Designing a minibinder against a bacterial IS200/IS605 family transposase

How can a small protein cover a surface that mixes greasy side chains, exposed backbone and positive charge? Burying nonpolar groups is favorable, but polar groups that lose their water need new partners. That is the problem posed by this site on a bacterial IS200/IS605 family transposase. All structures and binding effects here are computed estimates, and none has been tested by experiment.

Target sequence: MGSFTRLTYHIVFATKYRKRIIDSEIRQKLYQYIGGTLRANKGHAIEIGGVEDHVHILAGLSPSLAVSEVIRDVKASSSKWLKTECGKSQFEWQKGYGGFSVSFDRVNAVRSYIQNQDLHHKTLSFQEEYIGFLERHGIDFRIEHLFEGEHTG

Starting binder, 92 residues: DDDELKLILDISGFDEDDLLDFEGELIEYMFEVMEKAEEEFEDPGDQVQDFELDEDGELTVSLPAFFDKKTKEEIFKKIQEIYDAYVEKINQ

Predicted starting complex, target first:
């Protein structure tokens, strides 16, 4: 029996307001920093990638720590590092993150998806695909519409 | 009662390319949802939108507890619409 069990997650979070701050000069250093922070939290990166306004992390995480605590540390420390060591004095991450549990048989597919994020954005923006999808299917819902009544409680 | 609100989607018919494209669209919608939540809630905290895929090809979506039932249902409806469009695409 191993002494611990790893959980595999695909974690995604974006810069505040989707600002395109993560340029090619700092991107790989940021990923290395995030990898180090994951290791300090008993985890390990399988793949880290993304573009100028968001980060994808495929990681094995320790079941002894809450995922939210690990990601909070990743976001807080990387934000401080970007501000102090990379000159991004107004940098902020968007609050929250998305997480997908990743079964063992999907690890390689998700890894490849993350590796290809830059190519995908160069050939067709994700926003353009989403808008095209909505137009093809006549979908006209807006996120602001979904939120307009929710603060009354 | 928030624990009762989950969206369950059958993705067993998706090939890997369609599944990754679908997940990418969910990620983009998730960014929009969380951006709006930050504008409406002073500090929504480190909230998780959780997407669990099991071995039977079932995707379960859970939303943060700070959303009320009506809002969760509307977000689920949008996710369902995205899913339905992919099912339609695959069947053509």
């Amino acid at each position: 029996m191993g002494s611990f069990t790893r959980l595999t997650y695909h974690i995604v979070f974006a810069t505040k307001y989707r600002k395109r701050i993560i340029d090619s000069e700092i991107r790989q250093k940021l990923y290395q920093y995030i990898g180090g922070t994951l290791r300090a939290n008993k985890g390990h990166a399988i793949e880290i990638g993304g573009v100028e306004d968001h980060v994808h992390i495929l990681a094995g995480l320790s079941p002894s720590l809450a995922v939210s605590e690990v990601i909070r540390d990743v976001k807080a420390s990387s934000s401080k590092w970007l501000k102090t060591e990379c000159g991004k004095s107004q940098f902020e991450w968007q609050k929250g993150y998305g997480g997908f549990s990743v079964s063992f048989d999907r690890v390689n597919a998700v890894r490849s998806y993350i590796q290809n994020q830059d190519l995908h954005h160069k050939t067709l923006s994700f926003q353009e695909e989403y808008i095209g999808f909505l137009e093809r299917h006549g979908i006209d819902f807006r996120i602001e519409h979904l939120f307009e009544g929710e603060h009354t409680g | 009662d928030d624990d009762e609100l989950k969206l369950i989607l059958d993705i067993s018919g998706f090939d890997e390319d369609d599944l990754l494209d679908f997940e990418g669209e969910l990620i983009e919608y998730m960014f929009e949802v969380m951006e709006k939540a930050e504008e409406e809630f002073e500090d929504p905290g480190d909230q998780v939108q959780d997407f669990e895929l099991d071995e039977d090809g079932e995707l379960t979506v859970s939303l943060p507890a700070f959303f009320d039932k009506k809002t969760k249902e509307e977000i689920f409806k949008k996710i369902q619409e995205i899913y339905d469009a992919y099912v339609e695409k695959i069947n053509q």

The binder sets its first helix against the target's sheet and runs its second strand alongside target G99 and S101. Swaps always name binder residues. Each candidate is built from and compared with the reference, the best design so far.

Problem. In the first helix, binder L19 rests on target R106, while binder F31 packs against target V12, F13, A14, R18 and H54 and has a backbone hydrogen bond with Q94. What does L19->I + F31->H do?

Solution. The candidate ranks lower, with no reliable pose. Smaller, more polar histidine may suit the largely nonpolar patch poorly, though isoleucine could share the blame.

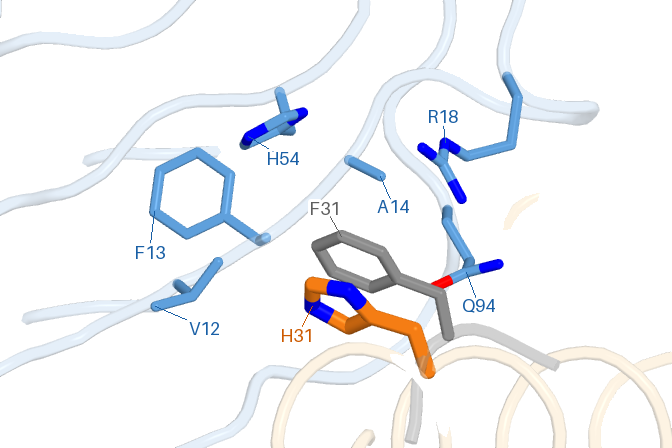
F31->H near target V12, F13, A14, R18, H54 and Q94, with the old side chain gray, the new one orange and target residues blue. In every panel, a dashed line is a polar contact in that particular model; the text follows the consensus of the predictions, so the two can differ.

Problem. Helix residue G24 grazes target Y113, and binder E35 grazes target Y17 and Q94. How does G24->A + E35->Y fare?

Solution. A weaker binder is expected, and its placement is uncertain. Added bulk might crowd the helix, but such faint original contacts explain little.

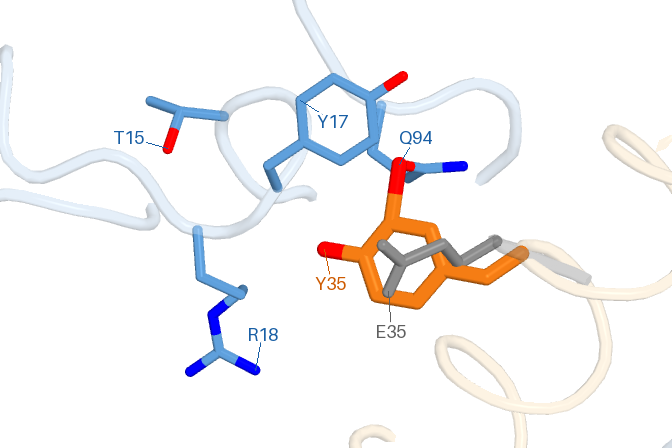
E35->Y beside target T15, Y17, R18 and Q94.

Problem. Helix residue E23 packs on target F100 and forms a salt bridge with R106. Binder loop residue Q47 pairs its backbone with target Y97. What follows from E23->K + Q47->D?

Solution. It ranks lower and lacks a dependable pose. Lysine puts a positive charge where an acid met arginine, so repulsion is plausible, although the loop swap may contribute.

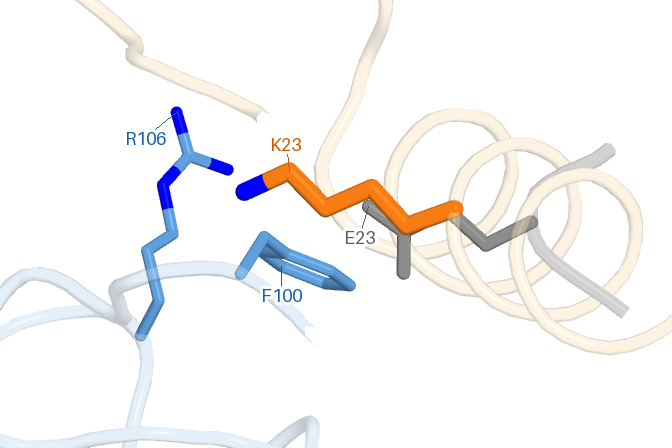
E23->K with target F100 and R106.

Problem. Binder loop residue P44 lies against target K95, and strand residue Q49 pairs its backbone with target G99. What about P44->D + Q49->A?

Solution. This is expected to be a stronger binder and becomes the reference. The pose shifts, leaving D44 without a steady partner and A49 just brushing target K95, G96 and Y97. Binder M34 gains target Y97, while binder E16 and E28 lose their salt bridges and F31 loses target F13. The contacts do not explain the gain, though an extra acid may suit this basic surface.

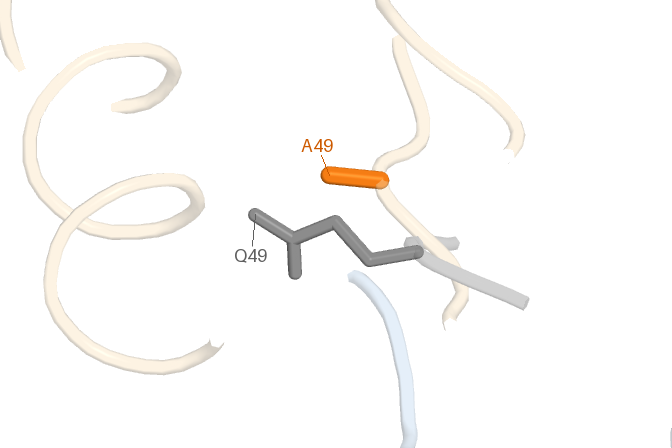
Q49->A, with no target residue near enough to be drawn.

Problem. Binder F31 now covers target V12, A14, R18 and H54, and loop residue E55 skims target S101 and S103. How does F31->S + E55->Y compare?

Solution. It ranks far lower, and no trustworthy pose emerges. Serine probably leaves bare the patch that the ring covered, though the tyrosine's effect is unknown.

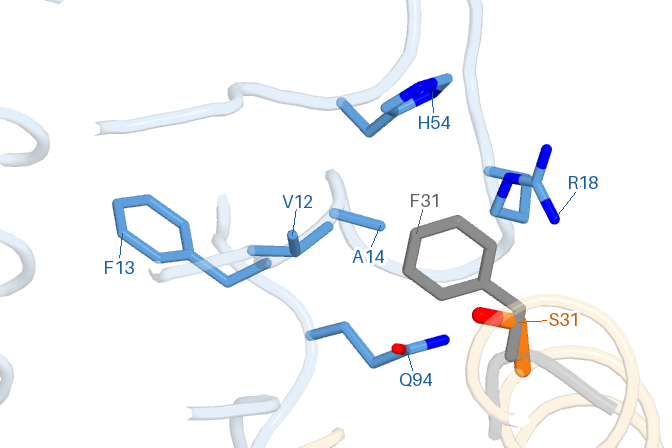
F31->S among target V12, F13, A14, R18, H54 and Q94.

Problem. One helical turn beyond F31 and its patch, binder M34 packs on target Q94, G96 and Y97. What happens with F31->S + M34->Q?

Solution. A much weaker binder is expected, with no settled placement. Both swaps make the helix's nonpolar face more polar, which likely reduces the reward for burying it.

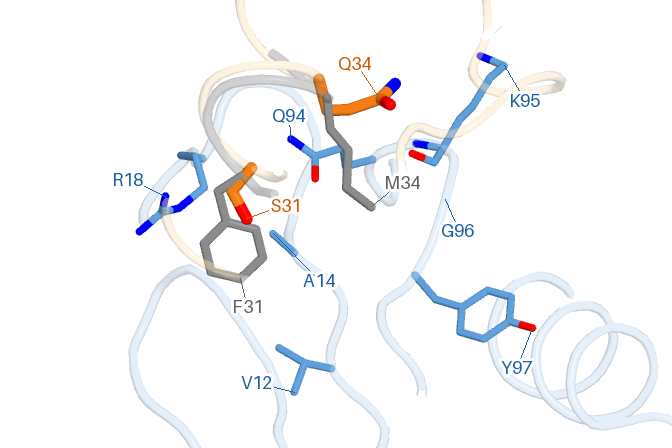
F31->S + M34->Q near target V12, A14, R18, Q94, G96 and Y97.

Problem. Helix residue L26 touches target F100, and strand residue F51 makes backbone hydrogen bonds with target Y97 and G99. Where does L26->K + F51->Y rank?

Solution. It ranks far lower, and its pose cannot be trusted. A charge and a hydroxyl may be costly to bury where the binder's helix and strand meet the target.

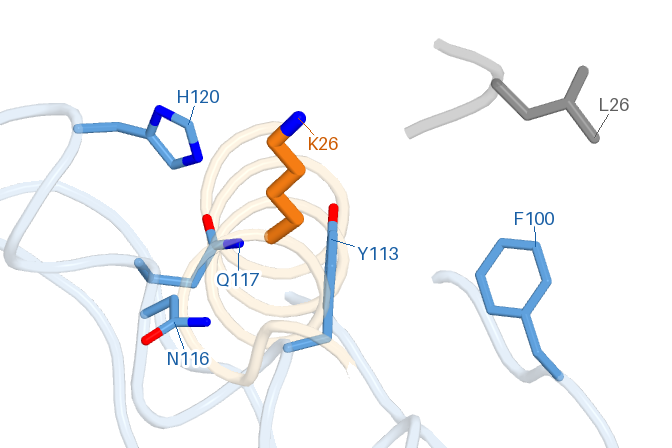
L26->K with target F100, Y113, N116, Q117 and H120.

Problem. Helix residue E16 rests on target A109, and binder F51 pairs with the backbone of target Y97 and G99. What does E16->K + F51->S do?

Solution. The candidate is expected to be a far weaker binder and finds no reliable pose. Lysine may repel nearby target R106. Serine can still make backbone bonds, but may lack the bulk to support the strand.

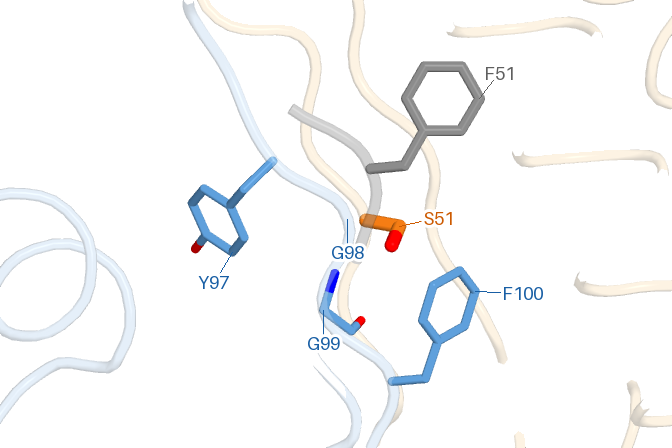
F51->S alongside target Y97, G98, G99 and F100.

Problem. Binder E16 contacts target A109, and binder L19 lies on target R106. How does E16->D + L19->Y fare?

Solution. It ranks higher and is the new reference. In a shifted pose, D16 keeps target A109 and forms a salt bridge with R106, against which binder Y19 also packs. Binder E23 trades its bridge to that arginine for a hydrogen bond with target H10, binder E28 regains target R18, and binder M30 gains target Y97. An acid and a ring plausibly complement arginine's charged, flat tip, but neither swap is tested alone.

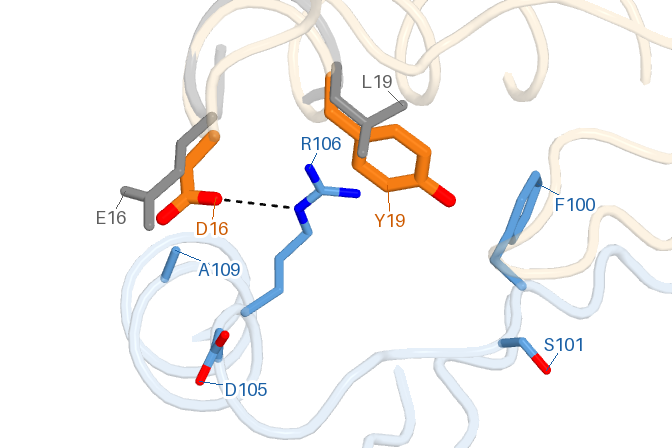
E16->D + L19->Y near target F100, S101, D105, R106 and A109.

Problem. Helix residue M30 packs on target Y97 and G98, while binder E35 lightly touches target Y17, R18 and Q94. What comes of M30->K + E35->H?

Solution. The ranking drops sharply, and the placement is uncertain. The pair may bury a charge against the target's strand while removing an acid from beside target R18.

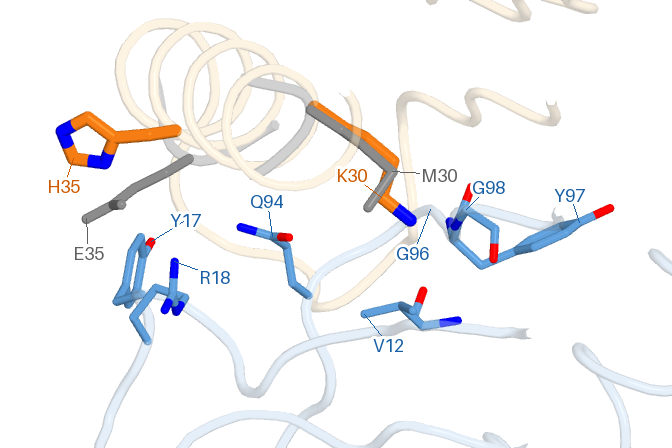
M30->K + E35->H with target V12, Y17, R18, Q94, Y97 and G98.

Problem. Helix residue A37 has no lasting target contact, and binder loop residue Q47 only skims target K95. What about A37->Y + Q47->E?

Solution. A much stronger binder is expected, and both swaps enter the reference. The pose moves again: E47 packs on target Y97, while Y37 still has no steady partner. Binder L26 meets target F100, binder F41 meets target K95, and binder E38 turns its packing on target K16 into a salt bridge. Binder M30 loses target Y97, and M34 loses target Q94.

The swaps may help indirectly by reseating the helix end and loop. Charge alone is a doubtful explanation, since aspartate at 47 was part of a lower-ranked candidate.

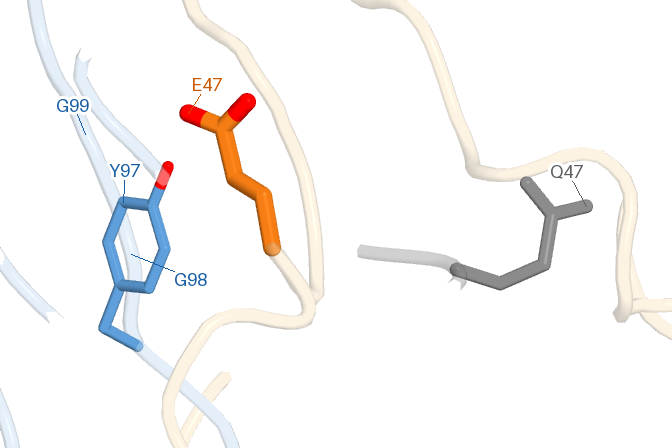
Q47->E beside target Y97, G98 and G99.

Problem. Binder F31 packs on target V12, F13, A14, R18 and H54, and strand residue L53 has a backbone hydrogen bond with target S101. How does F31->Y + L53->F compare?

Solution. This candidate ranks lower. Both positions keep their partners, so the contacts give no reason. The patch may prefer a ring without polar groups, or the larger residue at 53 may fit poorly.

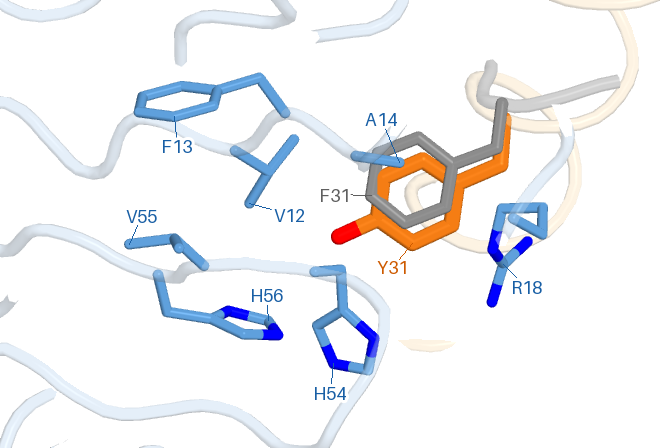
F31->Y among target V12, F13, A14, R18, H54, V55 and H56.

Problem. Binder loop residue I11 grazes target R106. Binder F51 now packs on target F100 and pairs its backbone with G99 and S101. What does I11->Y + F51->W do?

Solution. It is expected to be a much weaker binder. Y11 has no stable contact, and W51 keeps target F100 but loses the backbone pairing. Binder E23 and L53 lose their hydrogen bonds too, although binder D43 gains a backbone bond with target G96. The larger ring may pry the strands apart.

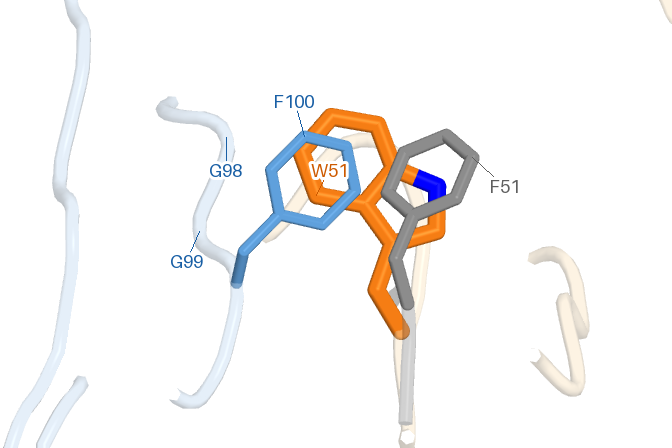
F51->W next to target G98, G99 and F100.

Problem. Binder E23 hydrogen-bonds to target H10 and packs on F100, while binder loop residue F41 lies on target K95 and G96. Where does E23->M + F41->I rank?

Solution. It ranks about level, so the reference stays. M23 packs on target H10, F100 and Y113, I41 keeps only target K95, and binder D43 gains a backbone bond with target G96. Nonpolar packing may make up for the lost hydrogen bond at 23.

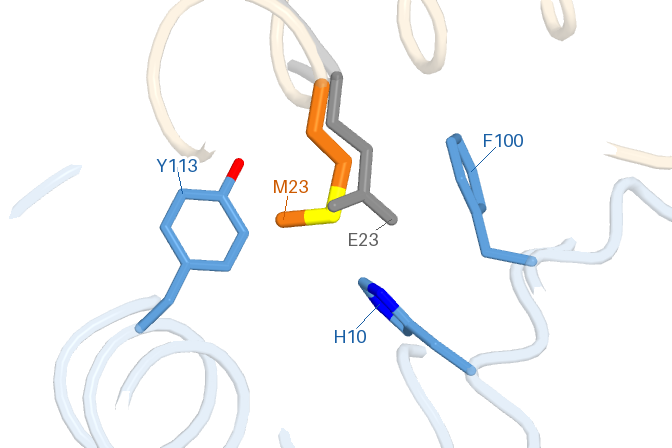
E23->M with target H10, F100 and Y113.

Problem. On the binder's strand, D50 brushes target G99 and E52 brushes target S101. What follows from D50->N + E52->D?

Solution. Expected binding is essentially unchanged, and neither swap is kept. N50 still only brushes target G99, while D52 hydrogen-bonds to target S101. A bond that probably competes with water may add little.

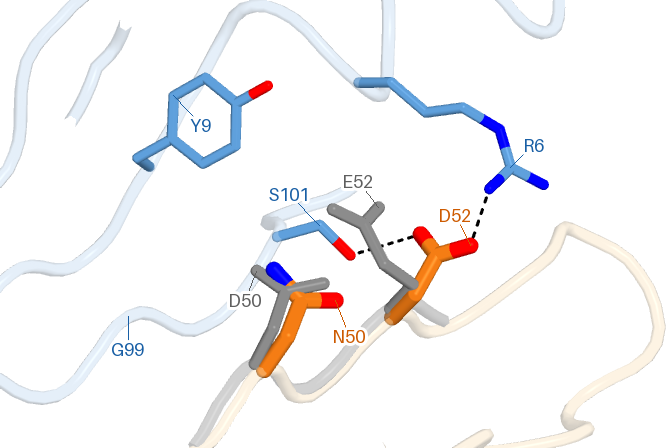
D50->N + E52->D near target R6, Y9, G99 and S101.

Problem. Helix residue E28 forms a salt bridge with target R18, and binder loop residue G45 lightly touches target S68, R72 and Y97. How does E28->A + G45->M fare?

Solution. It ranks far lower. A28 has no steady contact, and M45 packs on target K95 and G96, which binder F41 loses. Binder D43 switches its salt bridge from target R72 to K95, binder D46 takes up R72, and binder E38 gains packing on K95. The lost bridge to R18 and the rearranged loop may both be costly.

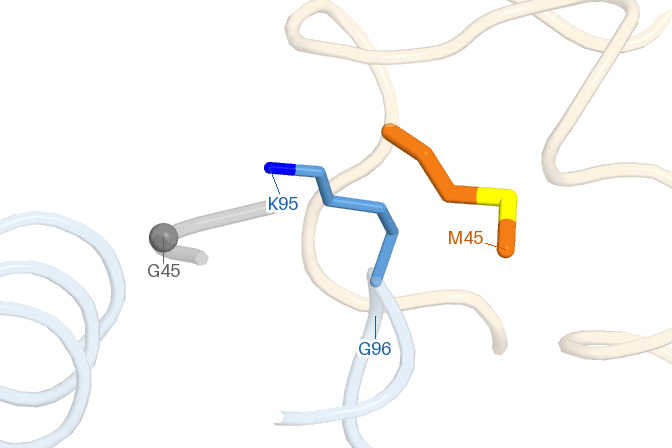
G45->M against target K95 and G96.

The best design carries E16->D + L19->Y + A37->Y + P44->D + Q47->E + Q49->A. It ranks far higher than the start, and its interface is predicted with confidence.

Final binder: DDDELKLILDISGFDDDDYLDFEGELIEYMFEVMEKYEEEFEDDGDEVADFELDEDGELTVSLPAFFDKKTKEEIFKKIQEIYDAYVEKINQ

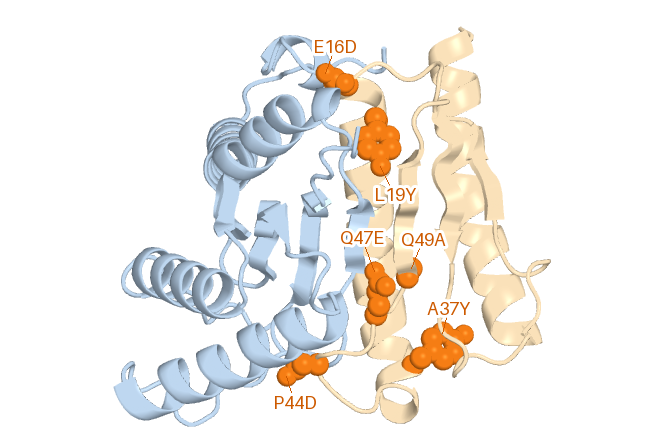
The whole final complex, with the target pale blue, the binder pale orange and side chains that differ from the start as orange spheres.

Because swaps come in pairs, preferences at single positions remain inferences. The predictions favor a nonpolar helix face, with binder F31 on the patch around target V12 and A14, binder L26 and I27 on target F100, binder M34 on target G96 and Y97, and binder L20 on target A109, V110 and Y113. They also favor backbone pairing from binder 46, 48, 49, 51 and 53 to target Y97, G99 and S101, with phenylalanine at 51.

Around this core, the favored design matches bases with acids: binder D16, E28, E38, D43 and D44 meet target R106, R18, K16, R72 and K75, respectively. Binder Y19 lies against target R106, and binder E47 against target Y97. Position 23 appears to accept glutamate or methionine, and 50 and 52 tolerate conservative changes. The predictions argue against lysine at binder 16, 23, 26 or 30, polar replacements at 31 or 34, a smaller or bulkier residue at 51, and losing the acid at 28 together with the glycine at 45.